# Minibinder design against phosphoenolpyruvate synthase

The target is phosphoenolpyruvate synthase from a Chloroflexota bacterium.

Target sequence, possibly a single domain: MQVAWLGEPESFDEALVGGKTASLGRLATSFRVPPGFCVDASAFDRLRPALKGDAGARAQLRELVAASYADLASRVGEAEPRVAVRSSAIGEDAADASFAGQHETVLDVGGVEAVIDALLECWRSVSSERATAYRRERGITATPRIAVLVQLCDRFGCDYSRQLHGAQE

Starting binder: MSKLERYKNEIRKAAGVPFELAADAFINHYMDMDASEIEALLELMEELAEEQGVSKERVKKMREILHQ

The two are predicted to dock like this:
């Protein structure tokens, strides 16, 4: 399994999708959660050579993302749905506030090429100087893993503050 | 509680709309929040549920899912 849809059981596995994405996946069974798919940590482990330009890994990544994005488009009735692409941290990294400023979020992304570009930016963040220094300082020696959530934006992009403001009135 | 107050409470529960809008907005921002923001907004939604007479089971369910 390399892609997990929010609300399906595959999205509940924190070790593959991260704690926050898993919570969101479980919420989707009882609450209105915008549709989305997670490119999980097993996909990262297999396909991370794409970051170094490995042509086979890039082709497989493109196939995976194109299929999932087309499925999202079909689910929501739009040819190029606007999505947010977000890093989803795995394990101890997810709980630590020092990574709050290092997470990658790319808002209002449309089209399969833009989604792939945003996903690769999320993957690159796992090797950032700040992330590497944090792991070194904490003595974390495990190979870093990351998941990436691709989720439909609402019709106001990914700015939800106006919805809360209206509800309070 | 008077009969009138019971009817008002049932209408607030049936109206449920402001709570569900707050829940929608919370869910849409959830991935971008830190732990303190999550807790503060869960507390706000608990207050909204209480004011509107919606089932406490919805907010309790949300909190159970997010308590990881």
């Amino acid at each position: 399994m390399q892609v997990a849809w929010l609300g399906e059981p595959e999205s509940f596995d924190e070790a593959l999708v991260g704690g926050k994405t898993a919570s969101l996946g479980r919420l989707a069974t009882s609450f209105r959660v915008p549709p989305g798919f997670c490119v999980d940590a097993s996909a990262f482990d297999r396909l991370r050579p794409a970051l170094k330009g490995d042509a086979g890994a890039r082709a497989q990544l493109r196939e995976l993302v194109a299929a999932s994005y087309a499925d999202l488009a079909s689910r929501v009735g739009e040819a190029e749905p606007r999505v947010a692409v977000r890093s989803s941290a795995i394990g101890e990294d997810a709980a630590d506030a020092s990574f709050a400023g290092q997470h990658e979020t790319v808002l209002d992304v449309g089209g399969v090429e833009a989604v792939i570009d945003a996903l690769l930016e999320c993957w690159r963040s796992v090797s950032s100087e700040r992330a590497t220094a944090y792991r070194r300082e904490r003595g974390i020696t495990a190979t870093p893993r990351i998941a990436v959530l691709v989720q439909l934006c609402d019709r106001f992009g990914c700015d939800y503050s106006r919805q809360l403001h209206g509800a309070q009135e | 509680m008077s009969k009138l107050e019971r009817y008002k409470n049932e209408i607030r529960k049936a109206a449920g709309v402001p709570f569900e809008l707050a829940a929608d907005a919370f869910i849409n921002h959830y991935m971008d929040m830190d732990a303190s923001e999550i807790e503060a907004l869960l507390e706000l939604m608990e207050e909204l549920a209480e004011e509107q007479g919606v089932s406490k089971e919805r907010v309790k369910k949300m909190r159970e899912i997010l308590h990881q």

All structures and outcomes here come from computer prediction, not from experiment.

## Binder helix 2 and its neighbours

The L21V+Y30E+L44Q mutant is predicted to bind far more weakly than the starting binder, which remains the working design. It has no reliable docked position. Binder L21 and L44 have no stable target contacts, whereas Y30 lies against target K20, S23 and L24 and hydrogen-bonds to K20 through its backbone. Trading that ring for a charge is the likeliest cause.

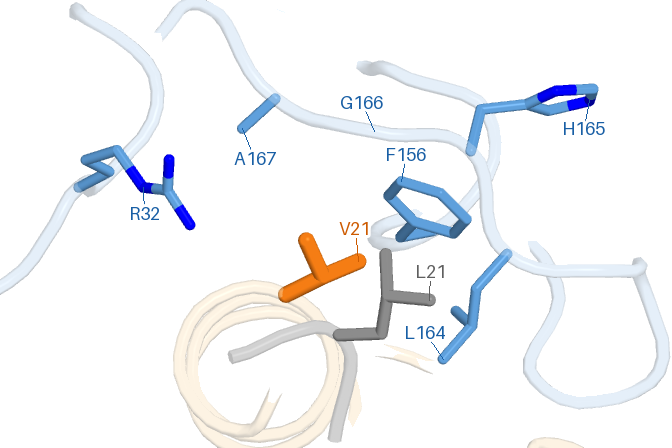
L21V near target R32, F156 and L164, with the old side chain gray, the new one orange and target residues blue. These views use one predicted model apiece and draw its polar contacts as dashes; a bond that most other predictions lack is treated as absent in the text.

With I27L+M31Q, predicted binding drops sharply, and again no dependable complex emerges. Binder I27 normally rests on target F31 and V33, while M31 reaches target K20, L24, R86 and L149. Glutamine may be too polar beside those leucines, though the altered branching at 27 could also matter.

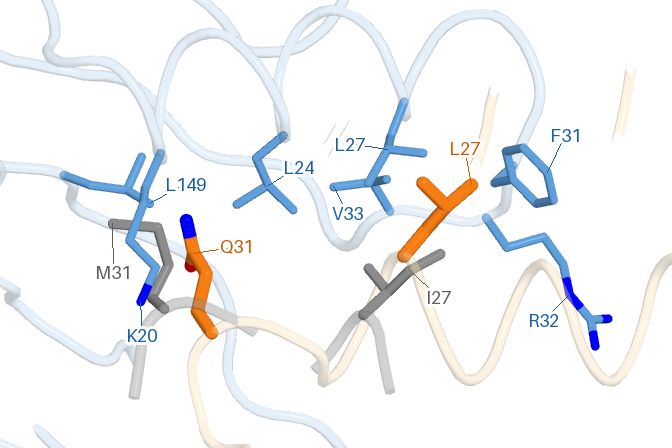
I27L+M31Q overlaid on the working design's pose, with target K20, L24, F31, V33 and L149.

E20Q+M31L+R58H is a worse predicted binder than the working design. Binder Q20 settles against target R32, but L31 no longer reaches target L149, and H58 loses arginine's hydrogen bond to the backbone of target S30. Binder Y30 also loses its bond to target K20. Methionine's longer reach may matter, but no replacement is tested alone.

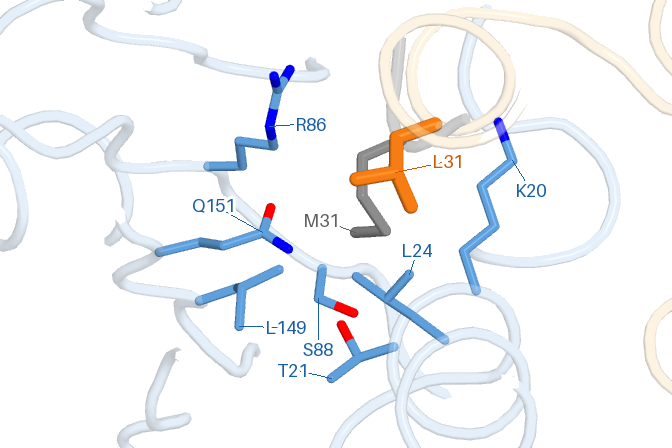
M31L among target K20, L24, R86 and L149.

By prediction, Y30W+L66E is a large loss for binding. Binder W30 only grazes the target residues that tyrosine covers, E66 gives up leucine's contact with target L27, and the binder shifts. A bulkier ring may fit poorly, and a carboxylate is an unlikely partner for leucine.

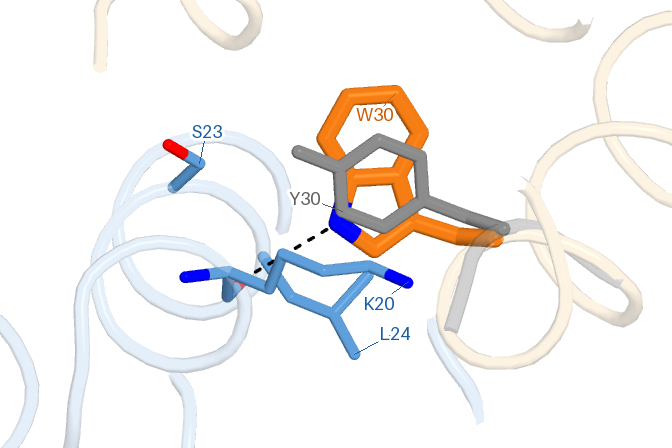
Y30W beside target K20, S23 and L24.

The E20R+D32L+M62K mutant is expected to bind much more weakly than the working design and cannot be docked with confidence. Leucine cannot form binder D32's salt bridge to target R86, and lysine adds a charge where binder M62 meets target F31. Binder R20 might also repel the nearby target R32.

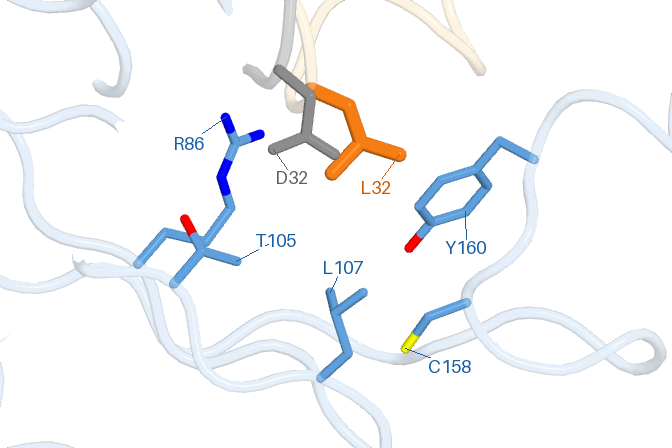
D32L with target R86, T105 and L107.

Applying P18G+I27Q sends predicted binding far down, leaving no convincing binding mode. Binder P18 is a loop residue without lasting target contacts, so suspicion falls on the polar amide replacing I27 against target F31 and V33. Glycine might also loosen the loop.

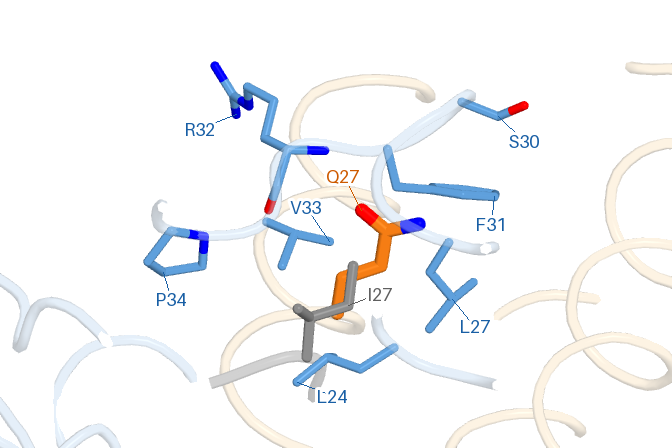
I27Q superimposed on the working design's pose, near target L27, F31 and V33.

## Binder helix 4 and the target's S23–F31 stretch

A25R+M33S+I65Y is about as good a predicted binder as the working design and is not kept. Binder Y65 trades contact with target S23 for S30, stays on target R26 and L27, and adds a backbone hydrogen bond to R26. Binder R25 meets target F156. Binder S33 retains methionine's hydrogen bond to target K20, which comes from the backbone and so need not depend on the side chain.

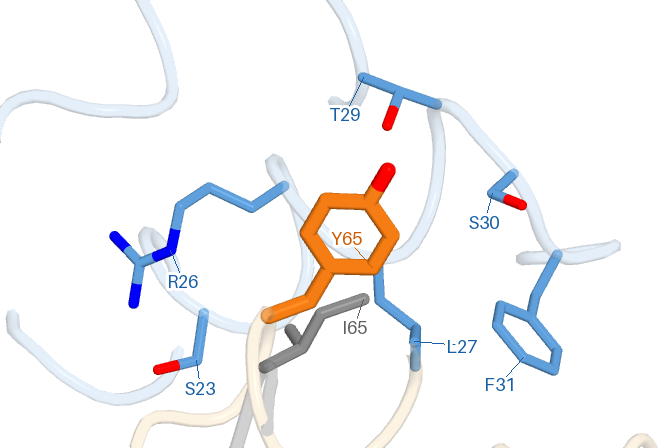
I65Y alongside target S23, R26, L27 and S30.

In the model, R58H+I65L makes little difference to binding, so the working design stands. Binder H58 loses the bond to target S30 and only brushes F31, while binder L65 contacts target R26, L27 and F31 and bonds to R26 through its backbone. Either the arginine's bond is dispensable or the new contacts offset its loss.

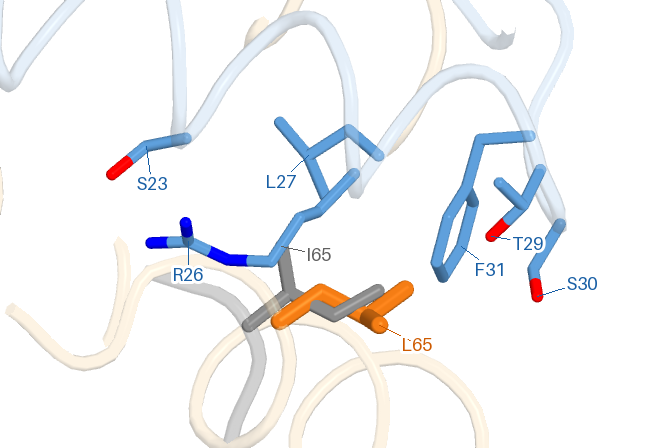
I65L with target R26, L27 and F31.

## Contacts along binder helices 2 and 4

The D32Q+R58M+Q68D mutant is a far weaker predicted binder than the working design, and it sits differently on the target. Neutral Q32 loses the salt bridge to target R86, M58 keeps only the contact with target F31, and D68 makes no lasting contact. Since the previous mutant tolerates losing R58, the missing salt bridge is the stronger suspect.

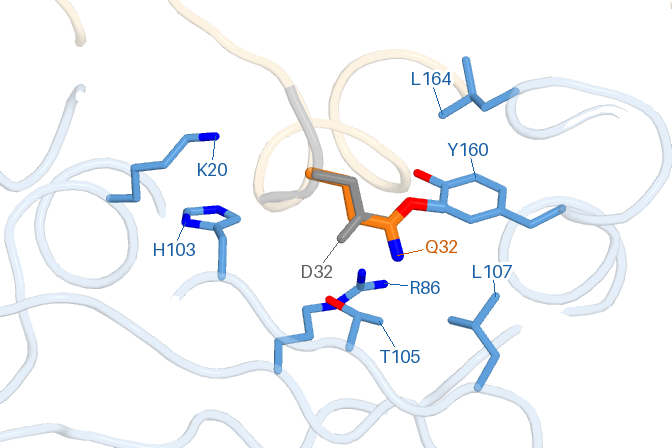
D32Q near target K20, R86, T105 and L107.

With I27W+H29L, computed binding falls steeply. Binder W27 keeps target F31 and V33 and adds L27, while binder L29 keeps target Y160 and adds L164. These extra contacts do not explain the decline, though tryptophan may be too large for the site.

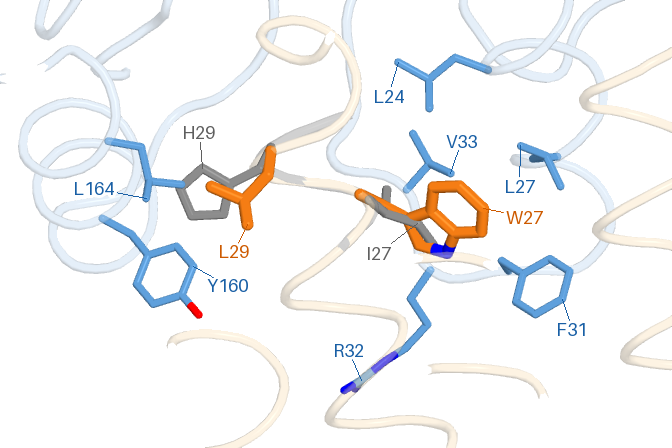
I27W+H29L with target L27, F31, V33, Y160 and L164.

L66W+Q68W is modelled as a much worse binder than the working design. Binder W66 loses leucine's hold on target L27, W68 merely skims the surface around target E14, S23 and R26, and the binder moves. Hydrophobicity alone seems insufficient at 66, where shape probably counts too.

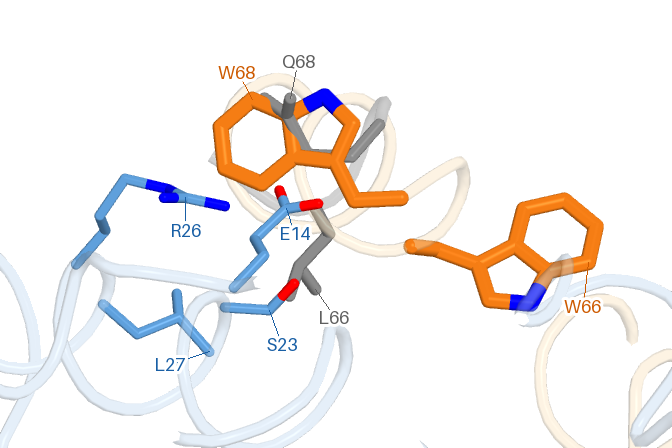
L66W+Q68W beside target E14, S23, R26 and L27.

For predicted binding, M33E+K61D+L66H is a heavy loss, with no trustworthy placement on the target. In the working design, binder M33 bonds to target K20 through its backbone, K61 grazes target S30, and L66 rests on target L27. Losing that leucine again is a plausible cause, although the two new acids may contribute.

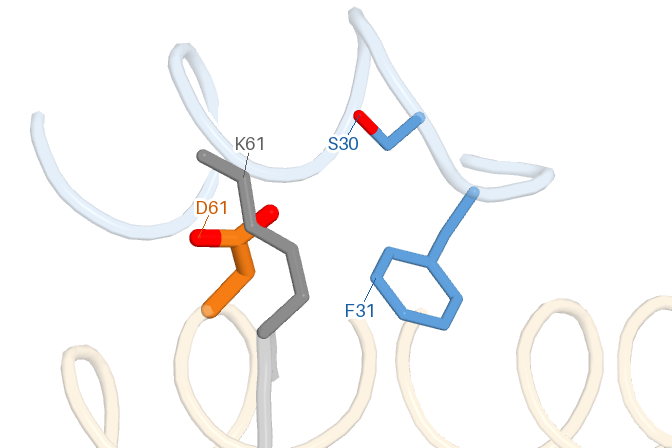
K61D laid onto the working design's pose, next to target S30 and F31.

## Around the edges of the interface

The N28K+D34S mutant is predicted to bind more strongly and becomes the working design. Binder N28 lightly touches target P34, R86, D154 and Q163, and K28 just brushes R86 and D154. Position 34 stays clear of the target, while binder I65 gains contact with target F31. A more positive charge near target D154 might help, but no salt bridge appears and the contacts explain little.

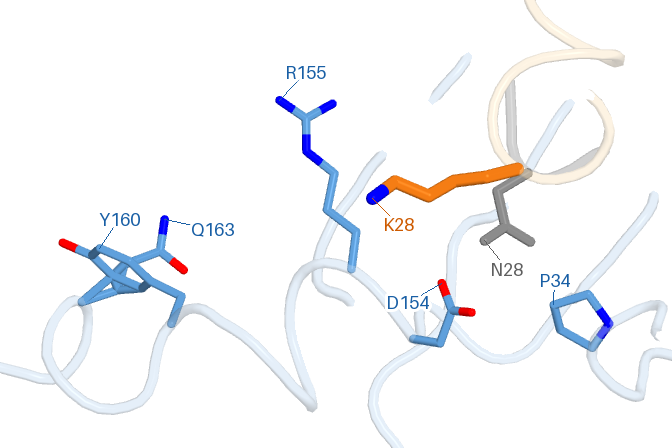
N28K near target P34, D154 and Q163.

Adding G16K+F19P+H29N leaves predicted binding about level, and the replacements are not carried forward. Binder position 16 stays off the target, and P19 loses phenylalanine's faint touch on target F31. Binder N29 contacts target Y160, which H29 no longer does steadily in the working design. These peripheral contacts appear to count for little.

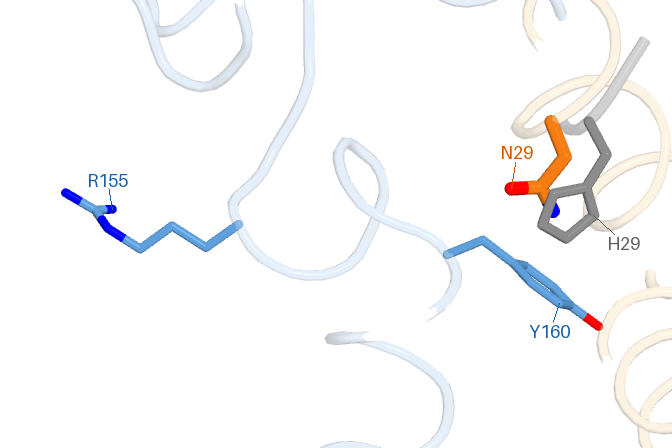
H29N with target R155 and Y160.

M33Q+I65L+L66E is a far poorer predicted binder than the working design and has no credible docked arrangement. The replacements affect binder contacts with target K20 (from 33), R26, L27 and F31 (from 65), and L27 (from 66). I65L and a different replacement at 33 are tolerated in earlier mutants, which points to glutamate at 66.

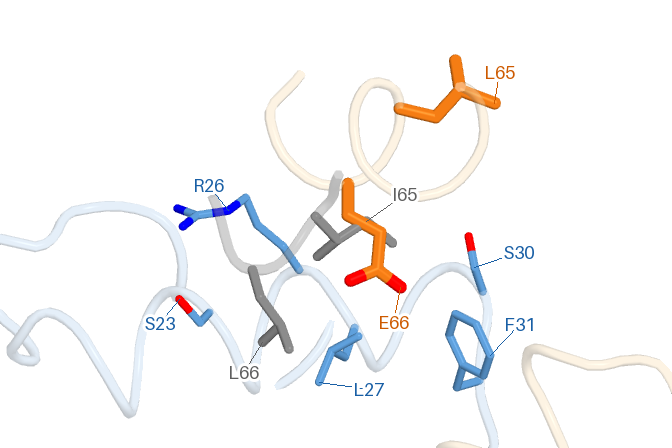
I65L+L66E overlaid on the working design's pose, with target R26, L27 and F31.

On the predictions, K3R+A23L+E64S is a gain for binding, and it becomes the working design. Binder positions 3 and 64 have no persistent target contact before or after. Binder L23 meets target F31 as alanine does, and its larger side chain plausibly covers the ring better. Binder K61 also gains a hydrogen bond to target S30, so the credit cannot go to one replacement.

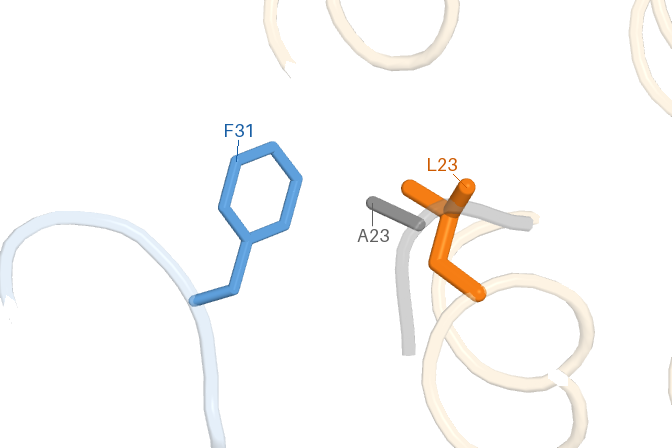
A23L against target F31.

The P18S+L21S mutant is a stronger predicted binder than the working design and takes its place. Binder S18 stays away from the target, and S21 grazes target R32 just as leucine does. Binder Y30 regains contact with target S23, present in the starting binder. The local contacts offer no explanation, so the effect may be indirect.

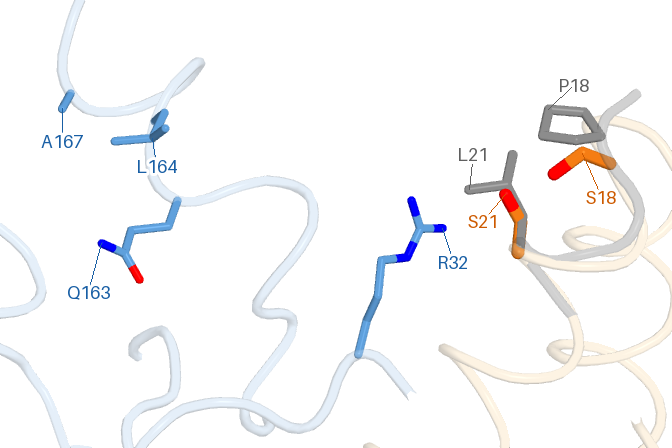
P18S+L21S with target R32, Q163 and L164.

## The full interface

The best design carries K3R+P18S+L21S+A23L+N28K+D34S+E64S. It is predicted to bind far better than the starting binder, with a confidently modelled interface.

Final binder: MSRLERYKNEIRKAAGVSFESALDAFIKHYMDMSASEIEALLELMEELAEEQGVSKERVKKMRSILHQ

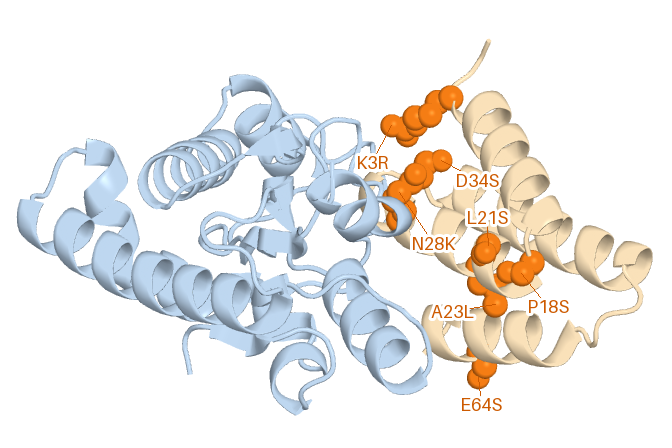
The final complex, with the target pale blue, the binder pale orange and side chains that differ from the start as orange spheres.

The predictions favor moderately sized hydrophobic side chains over target L27, F31 and V33, supplied by binder L23, I27, M62, I65 and L66. Position 65 also accepts leucine or tyrosine. Beside this patch, they favor tyrosine at binder 30 and methionine at 31, which cover target K20 and L24, with the methionine extending to L149. The backbone at binder 30, 31 and 33 hydrogen-bonds to target K20.

Binder D24 and D32 provide the acids that pair with target R32 and R86, though D24 is never varied. Binder R58 and K61 hydrogen-bond to target S30, and Q68 to target R26. Of these three, R58 appears replaceable.

The predictions disfavor polar or charged side chains at the hydrophobic positions, tryptophan at binder 27, 30 or 66, and loss of the acid at 32. Every mutant that alters binder 27, 30, 31, 32 or 66 fares worse, although each carries other replacements too. The predicted gains come from keeping that core and varying the residues around it.